Biochemist: How does an antibody grip a mostly helical surface where leucines and tryptophans lie among charged and polar side chains? That is the problem posed by this MmyB-like transcription regulator ligand binding domain-containing protein from Enterobacterales.

The target sequence is: MVDVLDPHPAFVRRANMDIVYWNPAAQSLIVDWAALPPADRNSLKLMFISEAYQQRIHGWEEAARHTLSAFRASYAASNQAQEFEVVIEDLLARSAGFRTLWNYHDVGKIGAGNKTLIDVEGRMQTYTFTSLQIEQAPGMHLIFYLAH

The starting Fv is: VH: DVQLQESGPSLVKPSQTLSLTCSVTGDSVTDGNWSWIRKFPGNRLEYMGFVSFLGKAYYNPSLKSRISITRDTSKNQYYLDLNSVTTEDTATYYCANIDRGYWGQGTLVTVSA VL: DIVLTQSPATLSVTPGNSVSLSCRASQSVRNGVHWYQQKSHESPRLLIKYASELMSGIPSRFSGSGSGTDFTLSINSVETEDFGMYFCQQVNDDPVTFGGGTKLEIK

Computed backbone of the complex, before any changes:
């Protein structure tokens, strides 16, 4: 499924934002997920731990708050709190930014939105991302990016 | 109104354990991150560590082998234990929630023989 | 650890005049700087969070600016109640660190 969306960046993640699968375009645009430790293959951890990724996001704090609010909403709705708490505990240990932004208590759903990324030459590209629930794999979401 | 109040001894002998209590009113220790910070003579501030809303403690690496931060949710209190103190641990100790800007009044602890 | 350097160490001012206090970080902390006032024998009082957000109950003569590595606390028309120590704090990177402080004296 994800590979047929190439060259559009696409990946599959769990409700706690653990990355399960990604296509070559997502690897090129976002991060080489295979080069990360398996425990770090998580969208929320990427947002708060990867300084290189943070510098590439125009308006990082706004993007981080939106990602965190979606995570919080999924956490509140889940009957598998431990899968979320493992991610939270790791971030509490590793990120002052996560500790600070958790205090905002924002709650919201990510179904679609925009993200502006900065390439190595300083050029900005805005993407619309969409989150789709995978009916045949409950608790999994397909995320894909379309360039403006 | 949120209030934090430190309590404990003002004098501790070298090699002993410094133990302090923070009593919290107006907010719950199960919500947010609750810290200990100290101010040395000469006005240098040091962040010591915190206990999270999940009950796990996190410490400044400079203190890691000597420090323990715990909480009691039934009393709405959290605690500092600093082991093996020396005269260099003489400071004013504050409990705080720095994410929300709450600070206690501070308590001076002197380490002296 | 991120070092915060505050300058000047001491600033003498006549009430009614305006001042600016500097805080410089050893590397970028984005907007993750807070400003505190601490008077003798009192707890720190949070004035400004996230570089520029004035806390409720703080007089409007206080303001903050800056991002990245350079941050400024400004006080318009200093009043006698404003003397004391002013600290910056960064909350962007672990461990959380503080500046050495600026002493504001009434001339």

Structural biologist: It has to cover the greasy patches while giving partners to the polar groups it buries. All structures and binding outcomes here are computed, not measured. Numbering is sequential along each chain; binder residues carry VH or VL, and the rest are the target's.

Biochemist: The starting Fv is our template, the best design so far. What does VH F50->D + VL N92->D do?

Structural biologist: It is predicted to bind much more weakly. In the template, VH F50 rests against target R99, while VL N92 has no stable contact. The variant cannot be placed reliably, so contacts don't explain the loss.

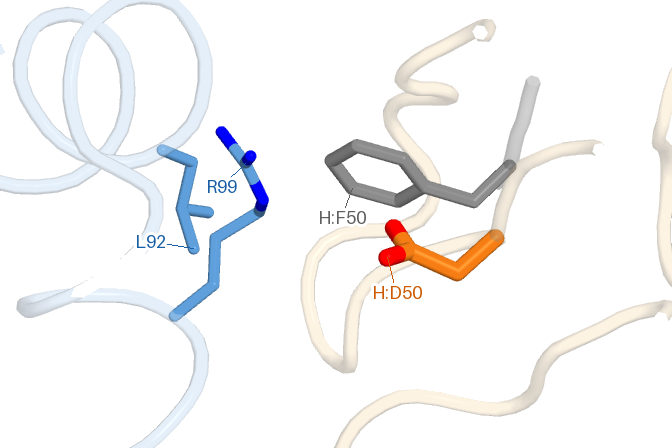
VH F50->D beside target L92 and R99, with the old side chain gray, the new one orange and target residues blue. In every panel, a dashed line is a polar contact in that particular model; only those that persist from model to model count as bonds in the text.

Biochemist: And VH N33->I + VL D94->N?

Structural biologist: Predicted binding is tighter, and this becomes the template. VH N33 only grazes target L92 and R99, whereas isoleucine packs against R99 and N103, its backbone hydrogen-bonding to N103. VL N94 trades the aspartate's salt bridge with target R99 for a hydrogen bond to the A93 backbone and contact with A96. VH N97 and VH R100 also gain bonds to N103. Closer engagement there may help, though neither substitution is tested alone.

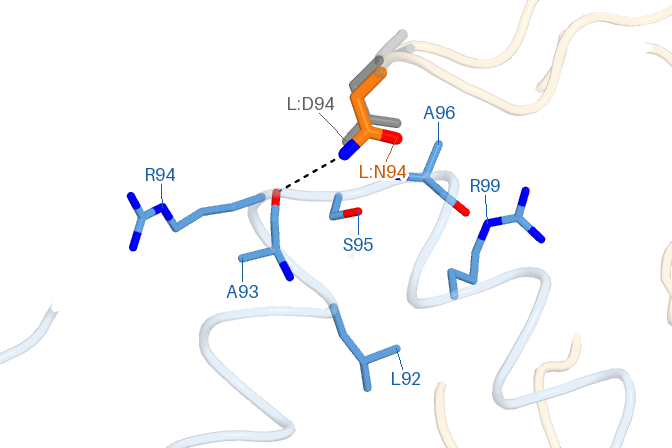
VL D94->N near target A93, A96 and R99.

Biochemist: What comes of VH R100->Y + VL N94->W?

Structural biologist: The pair is expected to bind far more weakly. It replaces side chains that hydrogen-bond to target N103 and the A93 backbone, respectively. Bulky rings may fit these polar spots poorly, but there is no trustworthy pose to check.

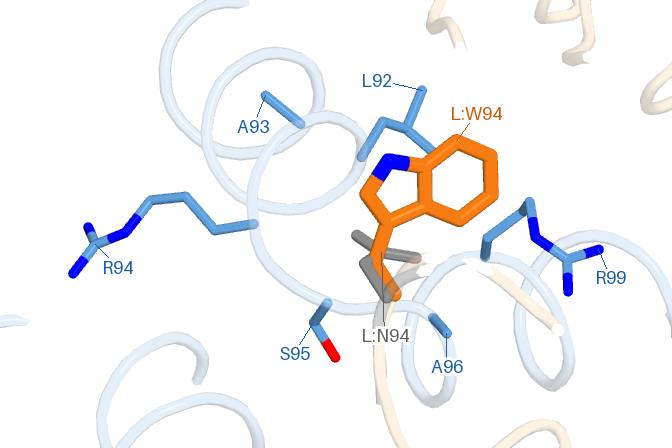
VL N94->W laid onto the template's pose, near target A93, A96 and R99.

Biochemist: How about VL G32->F + VL V33->I + VL N92->L?

Structural biologist: This variant is predicted to bind more tightly, and all three carry forward. Where glycine makes no lasting contact, VL F32 reaches target W60, E61, G97, T100 and L101. VL L92, replacing an asparagine that merely brushes the target, lies against W60 and forms a backbone-to-backbone hydrogen bond with G97. VL position 33 has no stable contact either way. Nearby, VL Y50 gains hydrogen bonds to target T100 and VL E53 to Y104. Covering the nonpolar surface of W60 and L101 plausibly drives the shared gain.

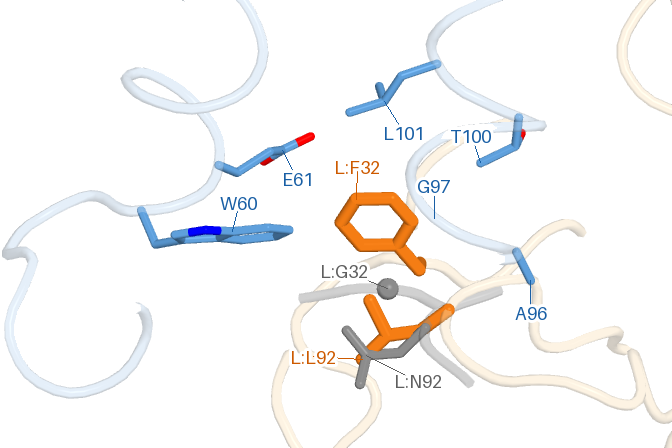
VL G32->F + VL N92->L with target W60, E61, G97, T100 and L101.

Biochemist: What happens with VH F50->K + VH N97->T?

Structural biologist: Modelled binding weakens, and the pose changes. VH F50's packing against target L92 and R99 gives way to a lysine salt bridge with E85, while VH T97 loses the asparagine's hydrogen bond to N103. The new charge pair apparently fails to compensate.

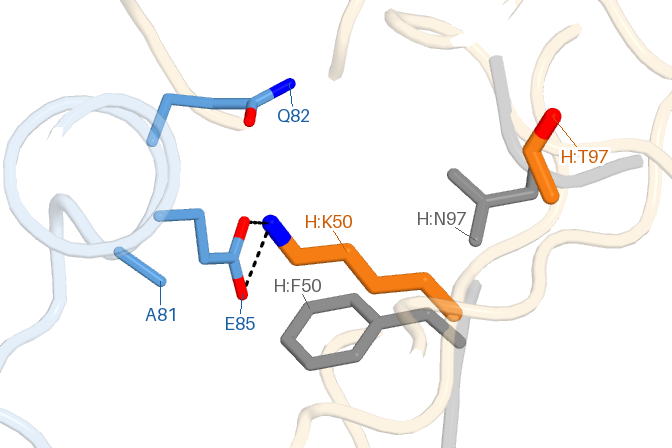
VH F50->K + VH N97->T, with the old binder laid onto the new pose, near target A81, Q82 and E85.

Biochemist: And the round with VH S52->R + VH L54->I?

Structural biologist: Much weaker binding is predicted. In the template, VH S52 skims target L92, and VH L54 lies along E85, I88 and E89. Arginine might crowd that space, but without a dependable pose this is a guess.

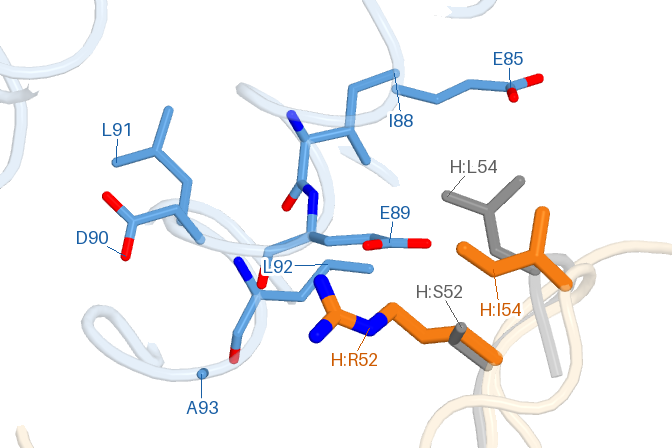
VH S52->R + VH L54->I laid onto the template's pose, by target E85, I88, E89 and L92.

Biochemist: What about VH L54->M + VL R30->Y?

Structural biologist: Predicted binding is about the same, so the template stays. Methionine, also nonpolar, keeps the leucine's contacts with target E85, I88 and E89; tyrosine keeps the arginine's contact with W60 and adds E61. Elsewhere, VH K56 gains a salt bridge to E89 while VH N97 loses its bond to N103, so the changes may cancel.

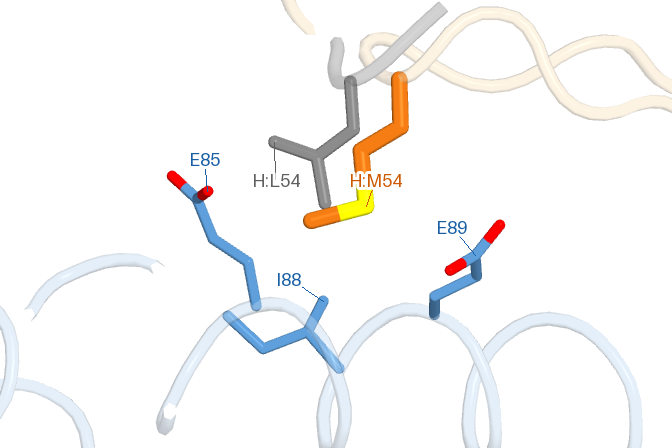
VH L54->M alongside target E85, I88 and E89.

Biochemist: How does VL R30->M + VL N94->W fare?

Structural biologist: It is computed to bind far more weakly. VL M30 still meets target W60 and adds Q54. VL W94, however, hardly reaches A93 and A96, and gives up the asparagine's hydrogen bonds to R99 and the A93 backbone. VH Y58 also loses its bond to the E89 backbone. Both variants carrying this tryptophan do badly, suggesting that a small polar residue fits better.

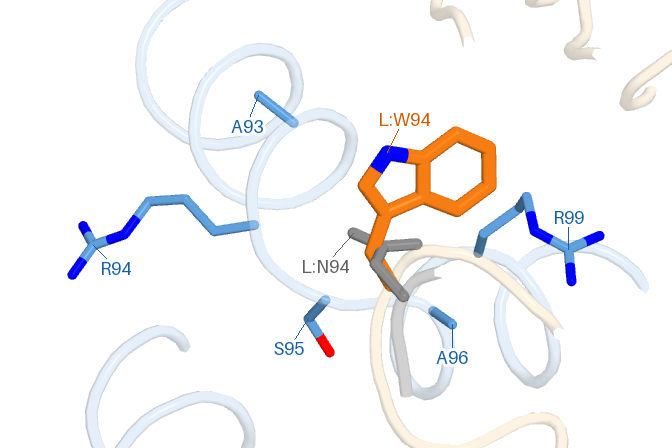
VL N94->W beside target A93, A96 and R99.

Biochemist: What does VH F50->V + VL F32->I give?

Structural biologist: A large drop in predicted binding, with no reliable pose. Two rings go at once, one covering target L92 and R99, the other the patch around W60 and L101. Shorter, branched side chains may lack the necessary reach despite being hydrophobic.

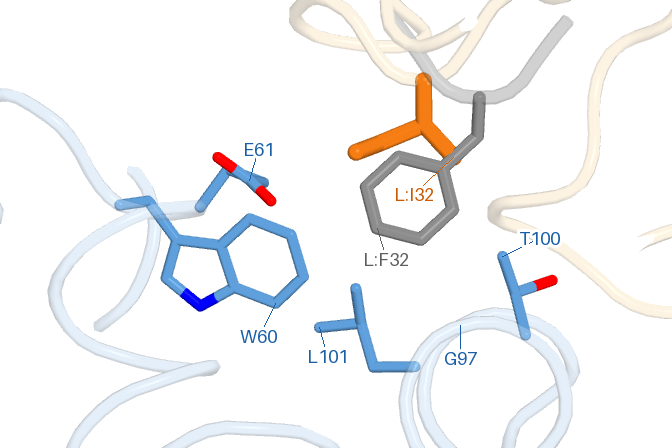
VL F32->I with target W60, E61, G97, T100 and L101.

Biochemist: And VH R100->S + VL N31->K + VL E53->F?

Structural biologist: Together they are predicted to bind much more weakly. Each removes polar contacts: VH R100's hydrogen bonds to target N103 and H105, VL N31's to E61, and VL E53's to Y104 along with its salt bridge to R65. The lysine only grazes E61, and the other two find no stable partner, so little seems to offset those losses.

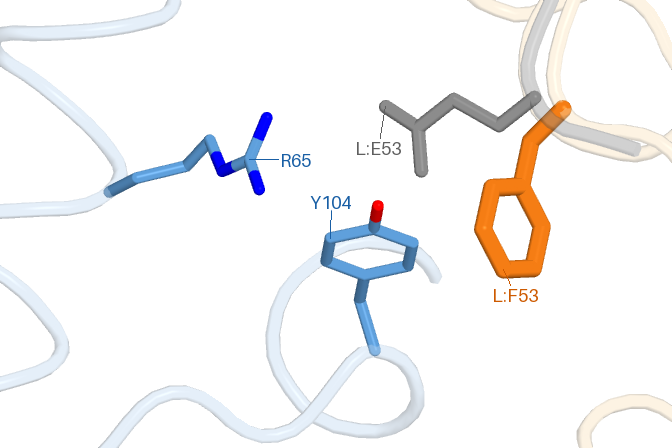
VL E53->F near target R65 and Y104.

Biochemist: What follows from VH D99->L + VL R30->P + VL Y50->L?

Structural biologist: Computed binding hardly changes, and the template is kept. VH L99 cannot make the aspartate's side-chain hydrogen bonds, but still packs against target T100 and N103, adds R99, and bonds to N103 through its backbone. VL P30 lets go of W60. VL L50 retains Y104 but loses the tyrosine's contacts with T100 and L101. New contacts, including a VL V91 backbone bond to T100, may make up the difference.

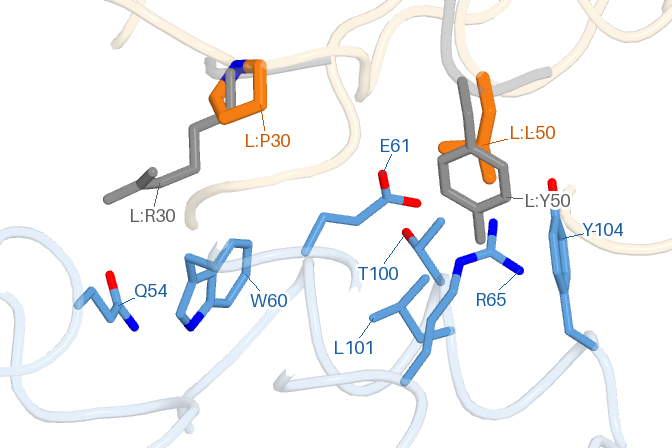
VL Y50->L + VL R30->P with target W60, T100, L101 and Y104.

Biochemist: Then VH F50->E + VH D99->I?

Structural biologist: That design is expected to bind far more weakly. VH E50 forms a salt bridge with target R99 but loses the ring's contact with L92. VH I99 touches T100, N103 and Y104 without the aspartate's hydrogen bonds. VH Y58 and VL Y50 lose hydrogen bonds too, so the cost seems spread across the interface.

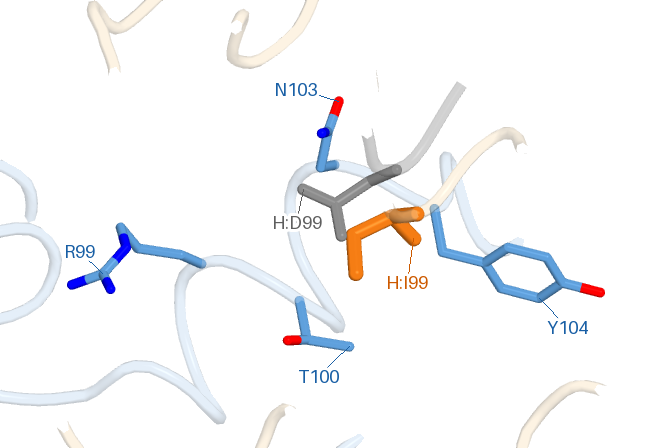
VH D99->I among target R99, T100, N103 and Y104.

Biochemist: What is the outcome for VH L54->N + VL F32->L?

Structural biologist: Modelled binding is much weaker. VH N54 exchanges packing along target E85, I88 and E89 for a hydrogen bond to E89. VL L32 keeps only W60 from the ring's broad footprint, and VL Y50 loses its bonds to T100. Reduced coverage at either site could be responsible.

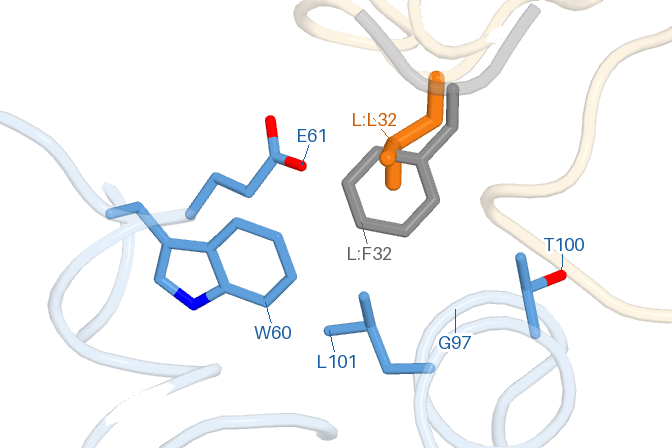
VL F32->L with target W60, E61, G97, T100 and L101.

Biochemist: And VH V29->I + VH I98->N?

Structural biologist: The variant is predicted to bind more tightly and becomes the template. Neither position holds a stable target contact before or after. At target Y104, VL K49 gains a hydrogen bond while VL Y50 and VL E53 lose their contacts. That doesn't explain the gain; an indirect effect on loop shape is possible.

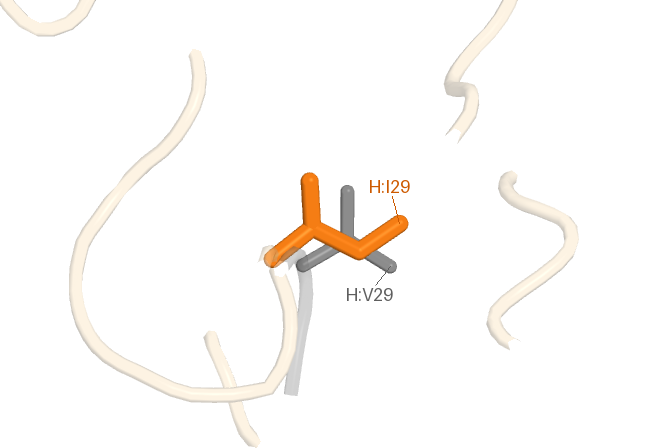
VH V29->I, with no target residue close enough to be drawn.

Biochemist: What about VH D31->R + VH F50->I + VL H34->V?

Structural biologist: Weaker binding is predicted. VH R31 loses the aspartate's hydrogen bond to target H105, and VH I50 keeps R99 but not L92. VL position 34 merely shifts a glancing contact from T100 to Y104. The VH losses look the likelier cause.

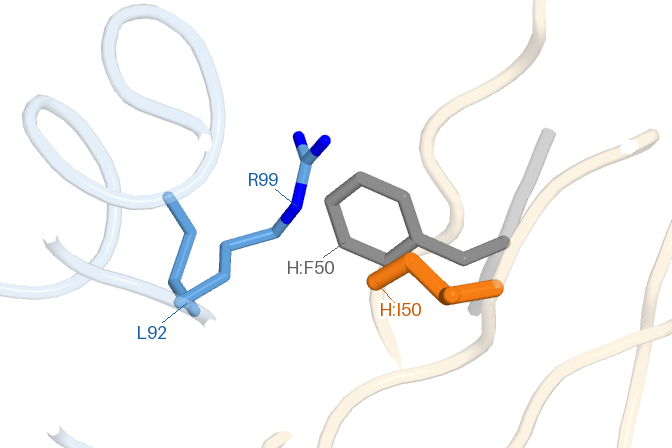
VH F50->I beside target L92 and R99.

Biochemist: How does the round with VH D99->Q + VL V91->I go?

Structural biologist: It is modelled as binding much more weakly. VH Q99 still touches target N103 but loses the hydrogen bonds to it and T100; VH I33 and VH N97 lose their N103 bonds as well. VL I91 stays against T100, its backbone bond moving there from G97. Disruption around N103 is a plausible reason.

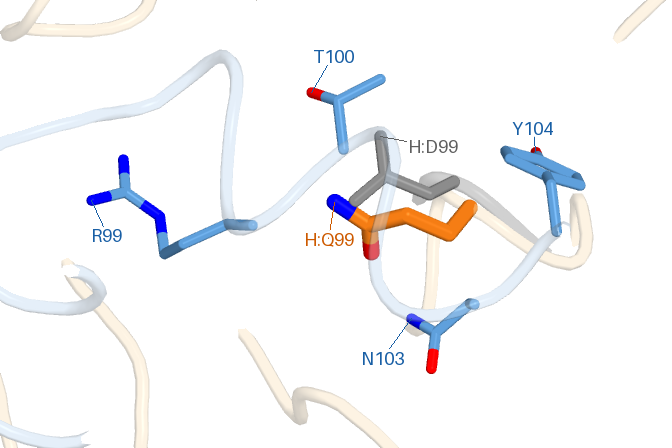
VH D99->Q among target R99, T100, N103 and Y104.

Biochemist: And VH G32->Q + VL R30->I?

Structural biologist: This pair is predicted to bind more weakly. VH position 32 only brushes target N103 either way. VL I30 packs against Q54 and W60 but lacks the arginine's bond to the Q54 backbone. Since an earlier variant tolerates proline there, and other contacts shift both ways, the cause is unclear.

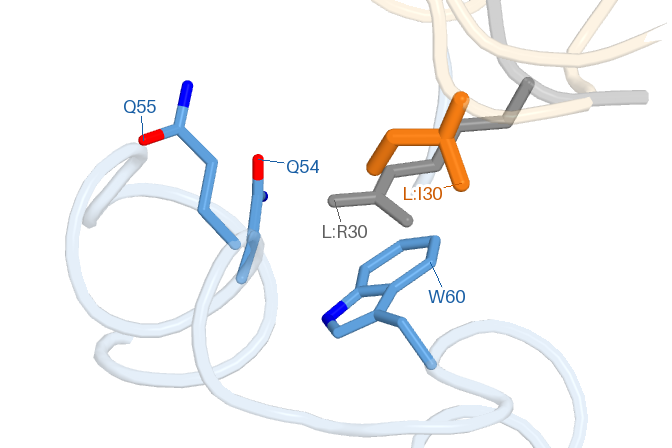
VL R30->I near target Q54, Q55 and W60.

Biochemist: Which design is best overall?

Structural biologist: The one carrying VH V29->I + VH N33->I + VH I98->N + VL G32->F + VL V33->I + VL N92->L + VL D94->N. It is predicted to bind far more tightly than the start, with moderate confidence in its interface.

Its sequence is: VH: DVQLQESGPSLVKPSQTLSLTCSVTGDSITDGIWSWIRKFPGNRLEYMGFVSFLGKAYYNPSLKSRISITRDTSKNQYYLDLNSVTTEDTATYYCANNDRGYWGQGTLVTVSA VL: DIVLTQSPATLSVTPGNSVSLSCRASQSVRNFIHWYQQKSHESPRLLIKYASELMSGIPSRFSGSGSGTDFTLSINSVETEDFGMYFCQQVLDNPVTFGGGTKLEIK

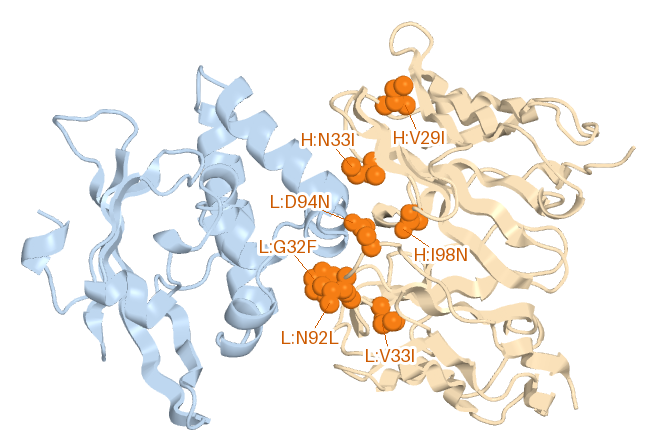
The whole final complex, with the target pale blue, the binder pale orange and side chains that differ from the start as orange spheres.

Biochemist: So what does this target want from a binder?

Structural biologist: Substitutions always come in groups here, so single-position preferences are inferences. The predictions favor hydrophobic cover on two patches: VL F32 and VL L92 around target W60, and VH I33 and VH F50 over target L92 and R99. Alongside, VH position 54 suits leucine or methionine against target I88.

They also favor polar partners: VH N97 and VH R100 for target N103, VH D31 for H105, VL E53 for R65, and a compact VL N94 for R99 and the A93 backbone. VH D99 and VL Y50 hydrogen-bond to target T100, although leucines are tolerated at both in one combination.

They disfavor replacing the phenylalanines at VH 50 and VL 32 with smaller aliphatic residues, putting a charge at VH 50, or placing tryptophan at VL 94. Above all, they favor extending nonpolar coverage while keeping the hydrogen bonds around target N103.